The target is a YCII-related domain-containing protein from Actinomycetes.

Target sequence: MKHFVVTLEFTGTSMDQEVSAAQAAFAHRLYNKGALVLAGPFGDGEGGMAVLRCDSLEQAEKLYRDSPVIRSGHATFKVREWKVLLGEI

Starting minibinder: SPLTPEEEESQRQGAIAYIKAVLKELEFAEGEEEIVGYMKVPADWSASVDNKFLKAFASVAFKRLEAGKLKTKEATRKFLEEMIEKFSQ

Here is the predicted structure of the unmutated complex.
């Protein structure tokens, strides 16, 4: 299993509680299935980050492209493989 | 400091939106462990949103979970629907 960092950048459109709730539940599903290790918003409110655990970059991109904030156009995302040298996740 | 009526309604609607989102995601759960997983509110989630209705939901969910009452999709779906109704008045 490999790790991938997903960074989200909000597009500036106001996001209602329904989209926020859907994103939370989506992340929770991935966490329950073991595909998401960490997730949370940046402190500046401009976006967020998640750490995925899966087999490939393609899988990570496909998985997160389905997220409510991406599908609704409230965020764009980038995915990069993250090779953990120090720390435990 | 007590919530204003506007703040309380916002928290109520946010909690309802979250429970509805979990209800939708529940259909992806495979087996008892994943079903139970939705009733365990992750620490990162609850820490980022100070919501009295979500706290009440988490408390009731914990008690039902301890009693072994949330092991099937049907039982959990019924519980989530009851909480939505309760918060909706």
């Amino acid at each position: 299993m490999k790790h991938f960092v997903v960074t989200l950048e909000f597009t500036g459109t106001s996001m209602d509680q329904e989209v926020s709730a859907a994103q939370a539940a989506f992340a929770h599903r991935l966490y329950n299935k073991g595909a998401l290790v960490l997730a949370g918003p940046f402190g500046d409110g401009e976006g967020g980050m998640a750490v995925l655990r899966c087999d490939s970059l393609e899988q990570a991109e496909k998985l997160y492209r389905d997220s409510p904030v991406i599908r609704s156009g409230h965020a764009t995302f980038k995915v990069r493989e993250w090779k953990v040298l120090l720390g435990e996740i | 400091s007590p919530l204003t009526p506007e703040e309380e309604e916002s928290q109520r609607q946010g909690a309802i939106a979250y429970i509805k989102a979990v209800l939708k995601e529940l259909e992806f759960a495979e087996g008892e462990e994943e079903i139970v997983g939705y009733m365990k509110v992750p620490a990162d989630w609850s820490a980022s949103v100070d919501n009295k209705f979500l706290k009440a939901f988490a408390s009731v969910a914990f008690k039902r979970l301890e009693a072994g009452k949330l092991k099937t999709k049907e039982a959990t779906r019924k519980f989530l629907e009851e909480m939505i109704e309760k918060f909706s008045q």

Every structure and outcome here reflects how a prediction model sees the interface, and none comes from an experiment.

The first mutant is E25K, in helix 1 of the binder. In the starting design, which serves as the reference, E25 lies against target A25 and R29 and forms a salt bridge with that arginine. The mutant scores far below the reference. The model cannot place it on the target with confidence, probably because reversing the charge turns an attraction to R29 into a repulsion.

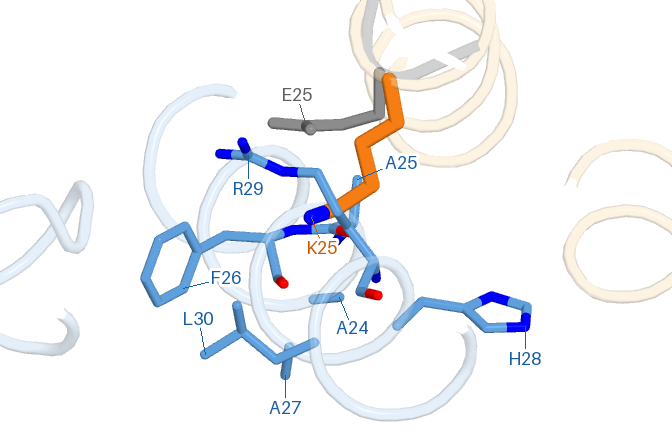
E25K beside target residues A24 through L30, with the old side chain in gray, the new one in orange and the target's residues in blue. These views use one predicted model apiece and draw its polar contacts as dashes; the description keeps to bonds found in a majority of the models.

G37L adds a side chain in binder helix 2, where the glycine makes a backbone hydrogen bond with target H28. This one comes out behind in the prediction. The leucine touches target N32, and the backbone hydrogen bond goes there too. Binder Y18 and E34 gain some packing, while binder Y38 loses contact with H28. The extra bulk may nudge helix 2 into a less favorable position.

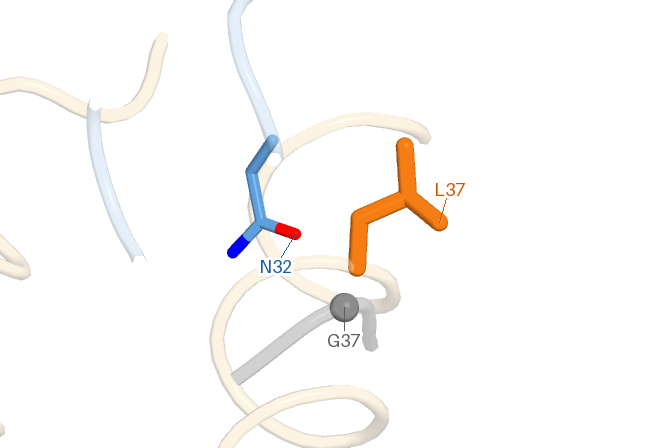
G37L with target N32.

Y18A and G37N are made together. Binder Y18 rests on target A24 and hydrogen-bonds to target H28, the same histidine that the backbone of binder G37 engages. The double mutant ranks far lower, and its binding mode is uncertain. Disturbing both partners of H28 is a plausible cause, though this comparison cannot divide the effect between the mutations.

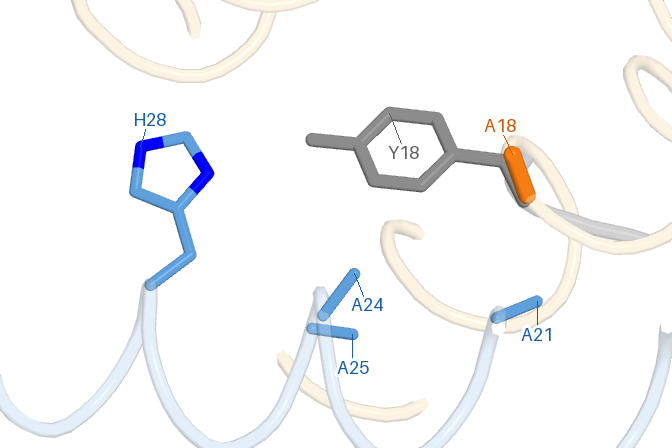
Y18A with target A21, A24, A25 and H28.

E34L replaces a helix 2 glutamate that forms a salt bridge with target K33. The prediction puts the mutant far behind the reference, with no dependable placement on the target. Leucine cannot pair with a lysine's charge, so the loss of that attraction is the simplest reading.

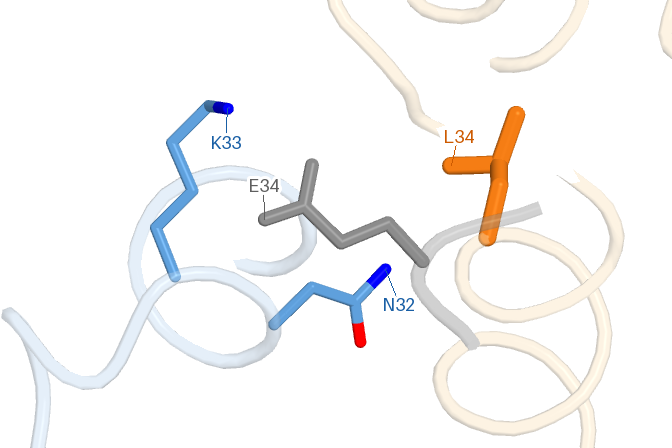
E34L with target N32 and K33.

Y38F removes the hydroxyl from a helix 2 tyrosine that sits against target H28 and R29. It scores above the starting design and becomes the reference. The phenylalanine keeps the R29 contact, binder Y18 now packs against target A25 and H28, and binder A17 meets target E18. The backbone hydrogen bond between binder F28 and target K33 disappears. The hydroxyl seems dispensable, and removing it may let helix 1 settle more closely against the target.

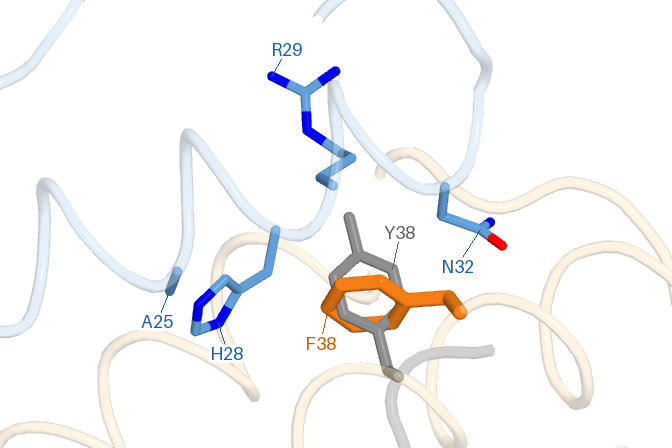
Y38F with target A25, H28, R29 and N32.

On that background, E25D shortens the binder glutamate that touches target A25, F26 and R29 and pairs with the arginine's charge. The result ranks far lower than the reference, and no convincing complex emerges. Aspartate keeps the negative charge but is one methylene shorter, which suggests that charge alone is insufficient. The side chain probably also needs the length to lie across the target helix and reach R29.

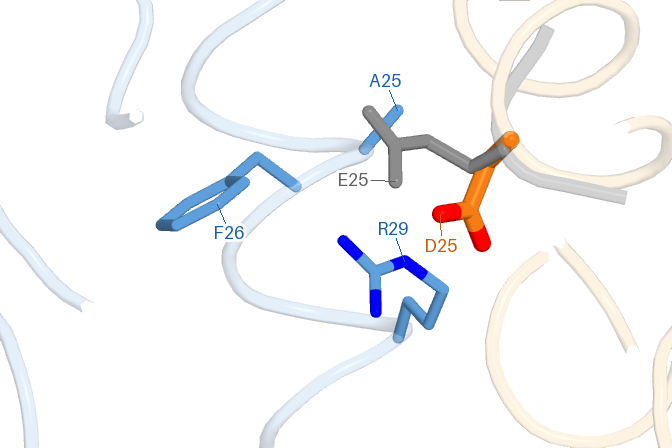
E25D with target A25, F26 and R29.

A17K puts a lysine in helix 1, where the binder's alanine touches target E18. It comes out far behind in the prediction, without a well-defined pose. A lysine near a glutamate looks attractive on paper, but a contact made by alanine implies a narrow gap, and there may be no room for a long side chain.

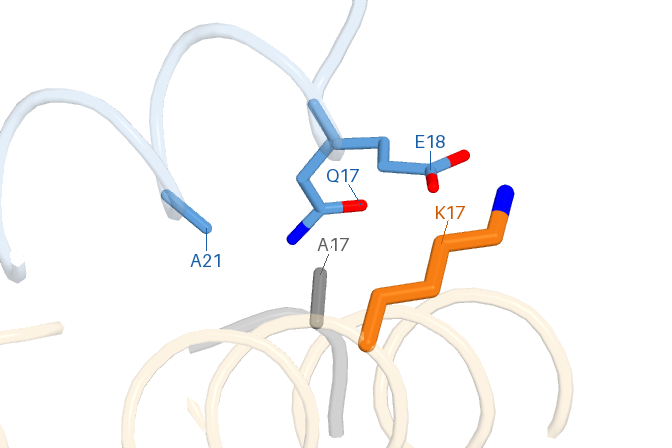
A17K with target Q17, E18 and A21.

F38P exchanges the binder ring that leans on target R29 for proline. This mutant scores below the reference. The proline touches target H28 instead, binder V41 loses its own contact with H28, and binder A17 leaves target E18. Binder E34 now rests against target K33 without the salt bridge. Proline lacks both the ring's reach and a backbone NH, so it may distort helix 2 as well as giving up R29.

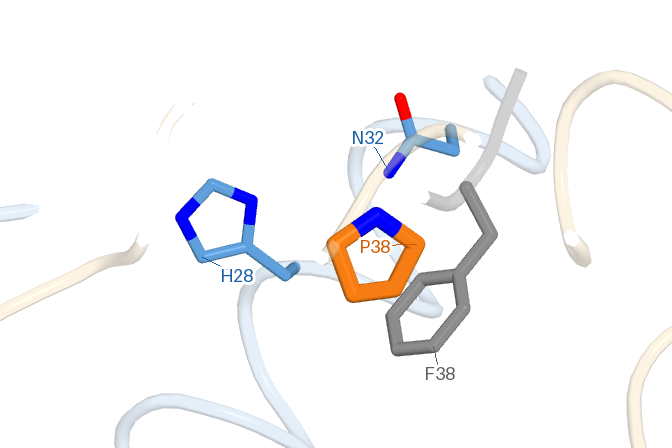
F38P with target H28 and N32.

V41A trims a helix 2 valine that nestles among target H28, Y31 and N32. The mutant ranks far lower. Alanine still touches H28 and Y31 but misses N32, while binder Y18 loses target A25 and binder F38 loses target R29. New contacts from binder F28, P42 and W45 do not make up the difference. Valine's branched side chain probably fills this patch in a way that helps seat both helices.

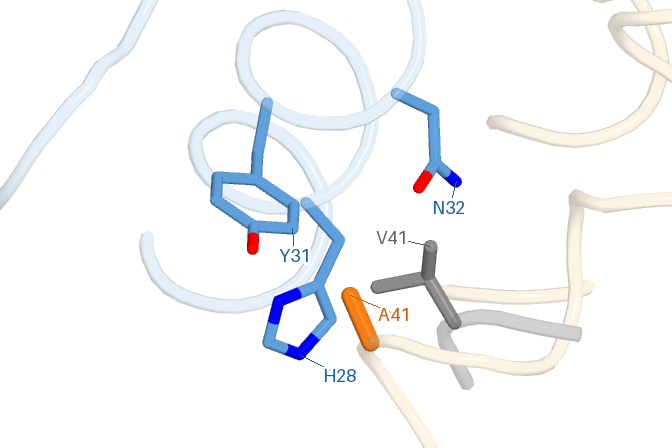
V41A with target H28, Y31 and N32.

G37N is now made alone, at a binder glycine that only grazes target N32 in the current reference. It comes out behind. The asparagine makes no more of N32 than glycine does, and although binder F28 and P42 pick up contacts, binder Y18 loses target A25. As with leucine, a larger residue seems to shift the fit unhelpfully. The milder drop hints that Y18A contributes much of the earlier double mutant's loss, though the backgrounds differ.

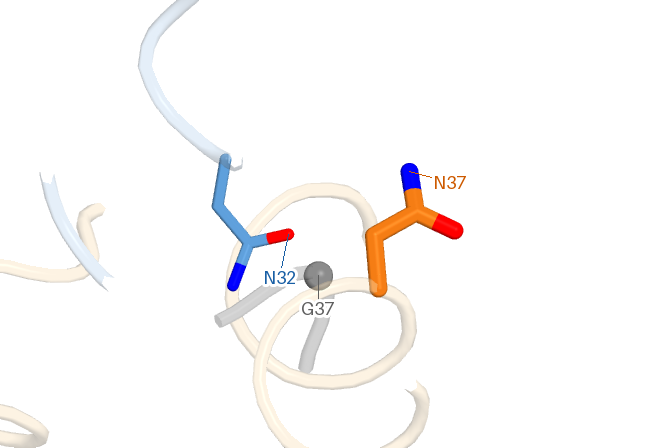
G37N with target N32.

A17S and A21K change neighboring turns of helix 1. Binder A17 touches target E18, and binder A21 faces the target's own A21. Together they score far below the reference, and the model finds no reliable way to dock the mutant. Crowding a lysine into an alanine-to-alanine contact is a likely problem, but serine is more polar and less helix-friendly than alanine and could contribute too.

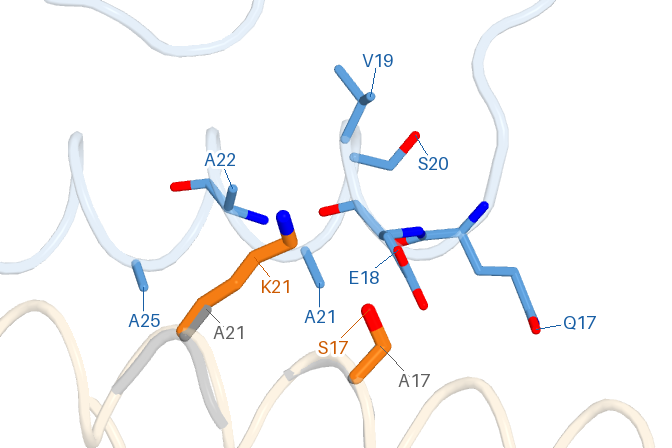
A17S and A21K with target residues Q17 through A22 and A25.

E25M places an uncharged, flexible side chain where the binder's glutamate covers target A25 and F26 and salt-bridges to target R29. The prediction ranks it far lower and leaves the pose unresolved. Methionine has enough length but no carboxylate. Taken with the lysine and aspartate mutants, this suggests that the position needs reach and negative charge together.

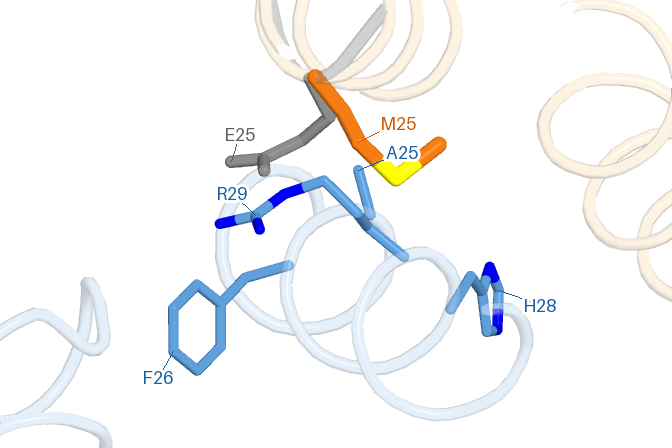
E25M with target A25, F26, H28 and R29.

Y18M replaces the binder tyrosine that spreads over target A24, A25 and H28 and hydrogen-bonds to the histidine. This mutant falls far behind the reference, with no trustworthy pose to inspect. Methionine is hydrophobic, but it offers neither a flat ring to cover the alanines nor a hydroxyl for H28, and either loss could matter.

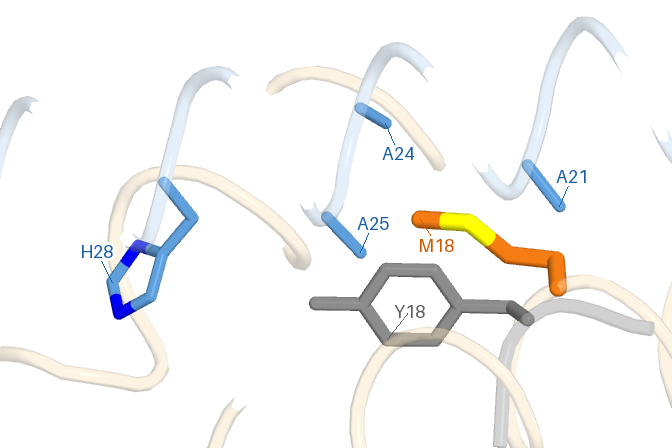
Y18M with target A21, A24, A25 and H28.

A29T lies in the binder loop after helix 1, where the alanine has no consistent contact with the target. It comes out ahead in the prediction, so the reference now carries Y38F and A29T. The threonine just brushes target R29, and binder F38 gains contact with target H28. These small changes do not clearly explain the gain, although threonine might alter how the loop holds the two helices.

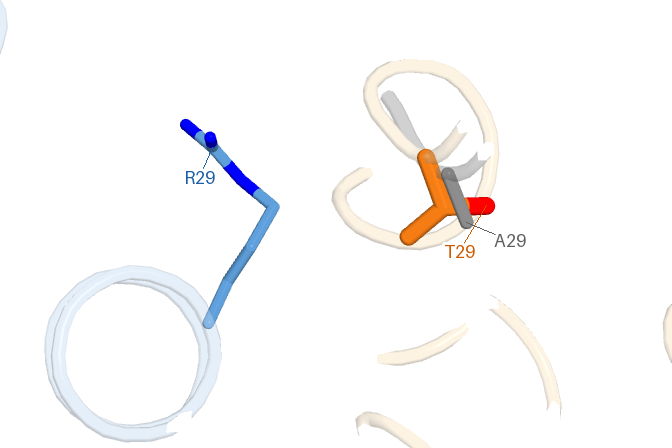
A29T with target R29.

Y18F keeps the binder ring that lies on target A24, A25 and H28, and removes the hydroxyl available for bonding to H28. It scores far below the reference. The phenylalanine touches target A21 in place of the tyrosine's partners, and binder F38 loses target H28 and R29. The hydrogen bond therefore appears to hold the ring in position, which would also fit the methionine result. Compare Y38F, where the same substitution is favored at a tyrosine that makes no hydrogen bond to the target.

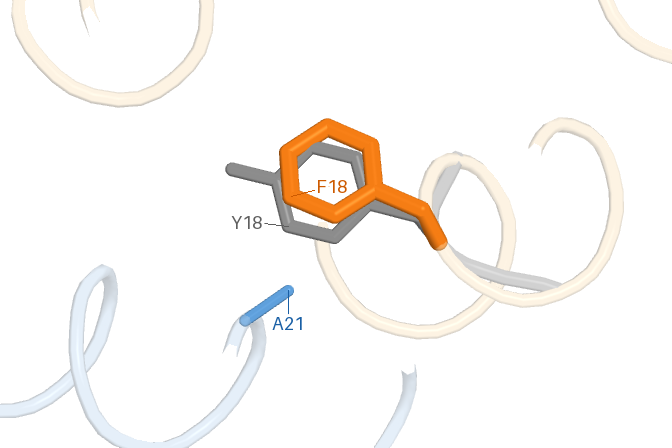
Y18F with target A21.

S10Y introduces a large ring early in helix 1, where the binder's serine has a backbone hydrogen bond with target Q17. The mutant ranks about level with the reference and is not kept. The tyrosine preserves that bond and adds packing on Q17, and binder W45 reaches target A24. Meanwhile, binder A21 and F38 lose their packing against the target, so the gains and losses may simply cancel.

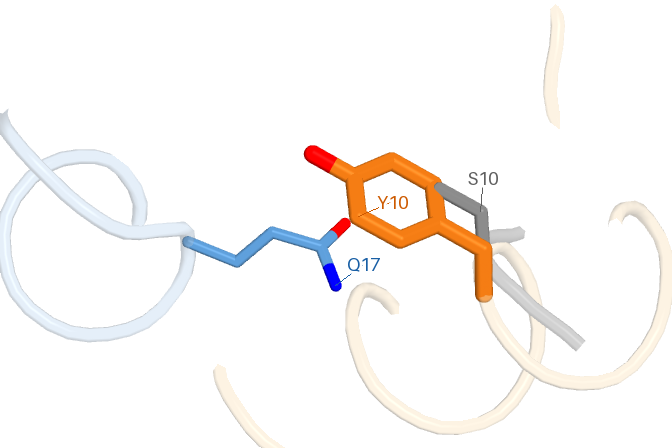
S10Y with target Q17.

S10K and Y18L together alter the binder serine bonded to target Q17 and the tyrosine that engages target A24, A25 and H28. Predicted binding is greatly reduced, and the model settles on no clear arrangement. Leucine cannot supply the tyrosine's hydrogen bond, which fits the other results at position 18. S10K has no single mutant for comparison, however, so its share is unknown.

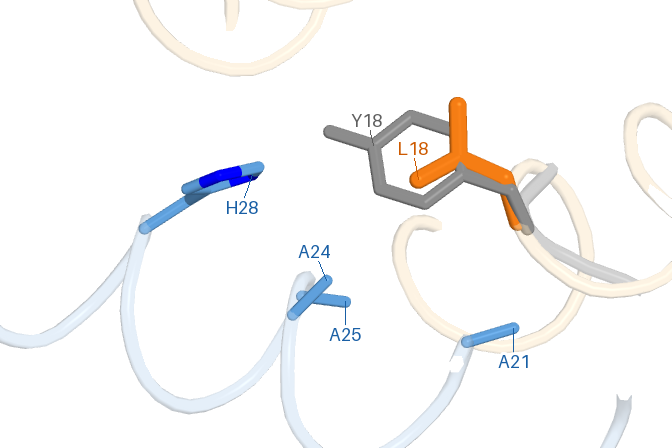
Y18L with target A21, A24, A25 and H28.

F28L and V60A each make a hydrophobic binder residue smaller. F28, at the end of helix 1, leans on target R29, while V60 in helix 3 has no regular contact with the target. The pair scores above the reference, and both mutations are carried forward. L28 still lies against R29, A60 stays out of the interface, and binder F38 loses its packing on target H28 and R29. The contacts offer no obvious reason for the gain, and neither mutation can be credited alone.

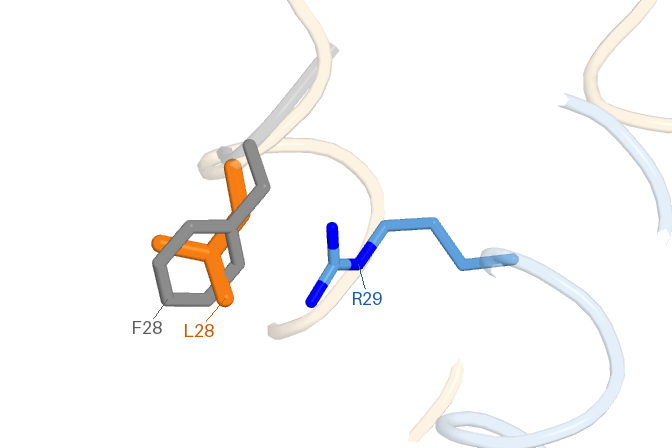
F28L with target R29.

S10N changes a binder serine that, in this reference, hydrogen-bonds to target Q17 through both backbone and side chain. Predicted binding is essentially unchanged, and the serine stays. Asparagine retains only the backbone bond. Together with S10Y, this suggests that the side chain at position 10 matters little as long as the backbone interaction survives.

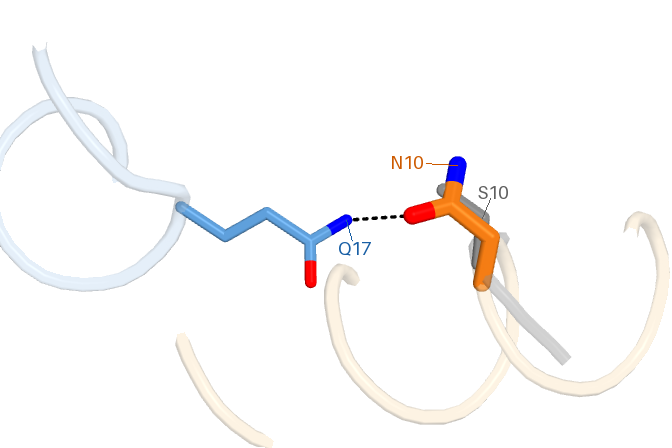
S10N with target Q17.

The best design overall carries F28L, A29T, Y38F and V60A. It ranks far higher than the starting design, and its interface is predicted with confidence.

Final sequence: SPLTPEEEESQRQGAIAYIKAVLKELELTEGEEEIVGFMKVPADWSASVDNKFLKAFASAAFKRLEAGKLKTKEATRKFLEEMIEKFSQ

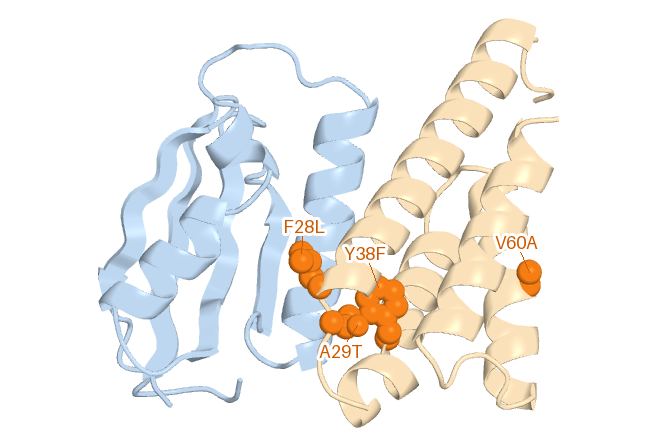
The final complex, with the target in pale blue, the binder in pale orange and the side chains that differ from the start (F28L, A29T, Y38F and V60A) as orange spheres.

For this target, the predictions favor a binder that fits closely along the helical surface from Q17 to K33 and meets H28 and R29 with well-placed polar groups. Binder position 18 wants tyrosine, with its ring over target A24 and A25 and a hydrogen bond to H28. Position 25 wants glutamate, apparently for both its length and its charge toward R29. Position 41 does much better with valine than alanine against target H28, Y31 and N32. Glutamate is also strongly preferred to leucine at position 34, although its early salt bridge with target K33 is not among the final contacts.

Around those residues, the predictions favor keeping the binder small where it approaches the target closely: alanine at 17, glycine at 37 and probably alanine at 21, where the evidence comes from a double mutant. Phenylalanine is preferred at 38, which ends up with a backbone hydrogen bond to target N32. Threonine at 29 and leucine at 28 both rest against target R29, with the leucine supported only in combination with V60A. Binder W45 covers target A24 and H28 but is untested, while position 10 accepts serine, asparagine or tyrosine.

The changes to avoid, as far as the predictions go, are lysine at the close alanine contacts, added bulk at 37, proline at 38 and trimming V41. The same goes for the seemingly conservative Y18F and E25D, since each keeps only part of what its position appears to need.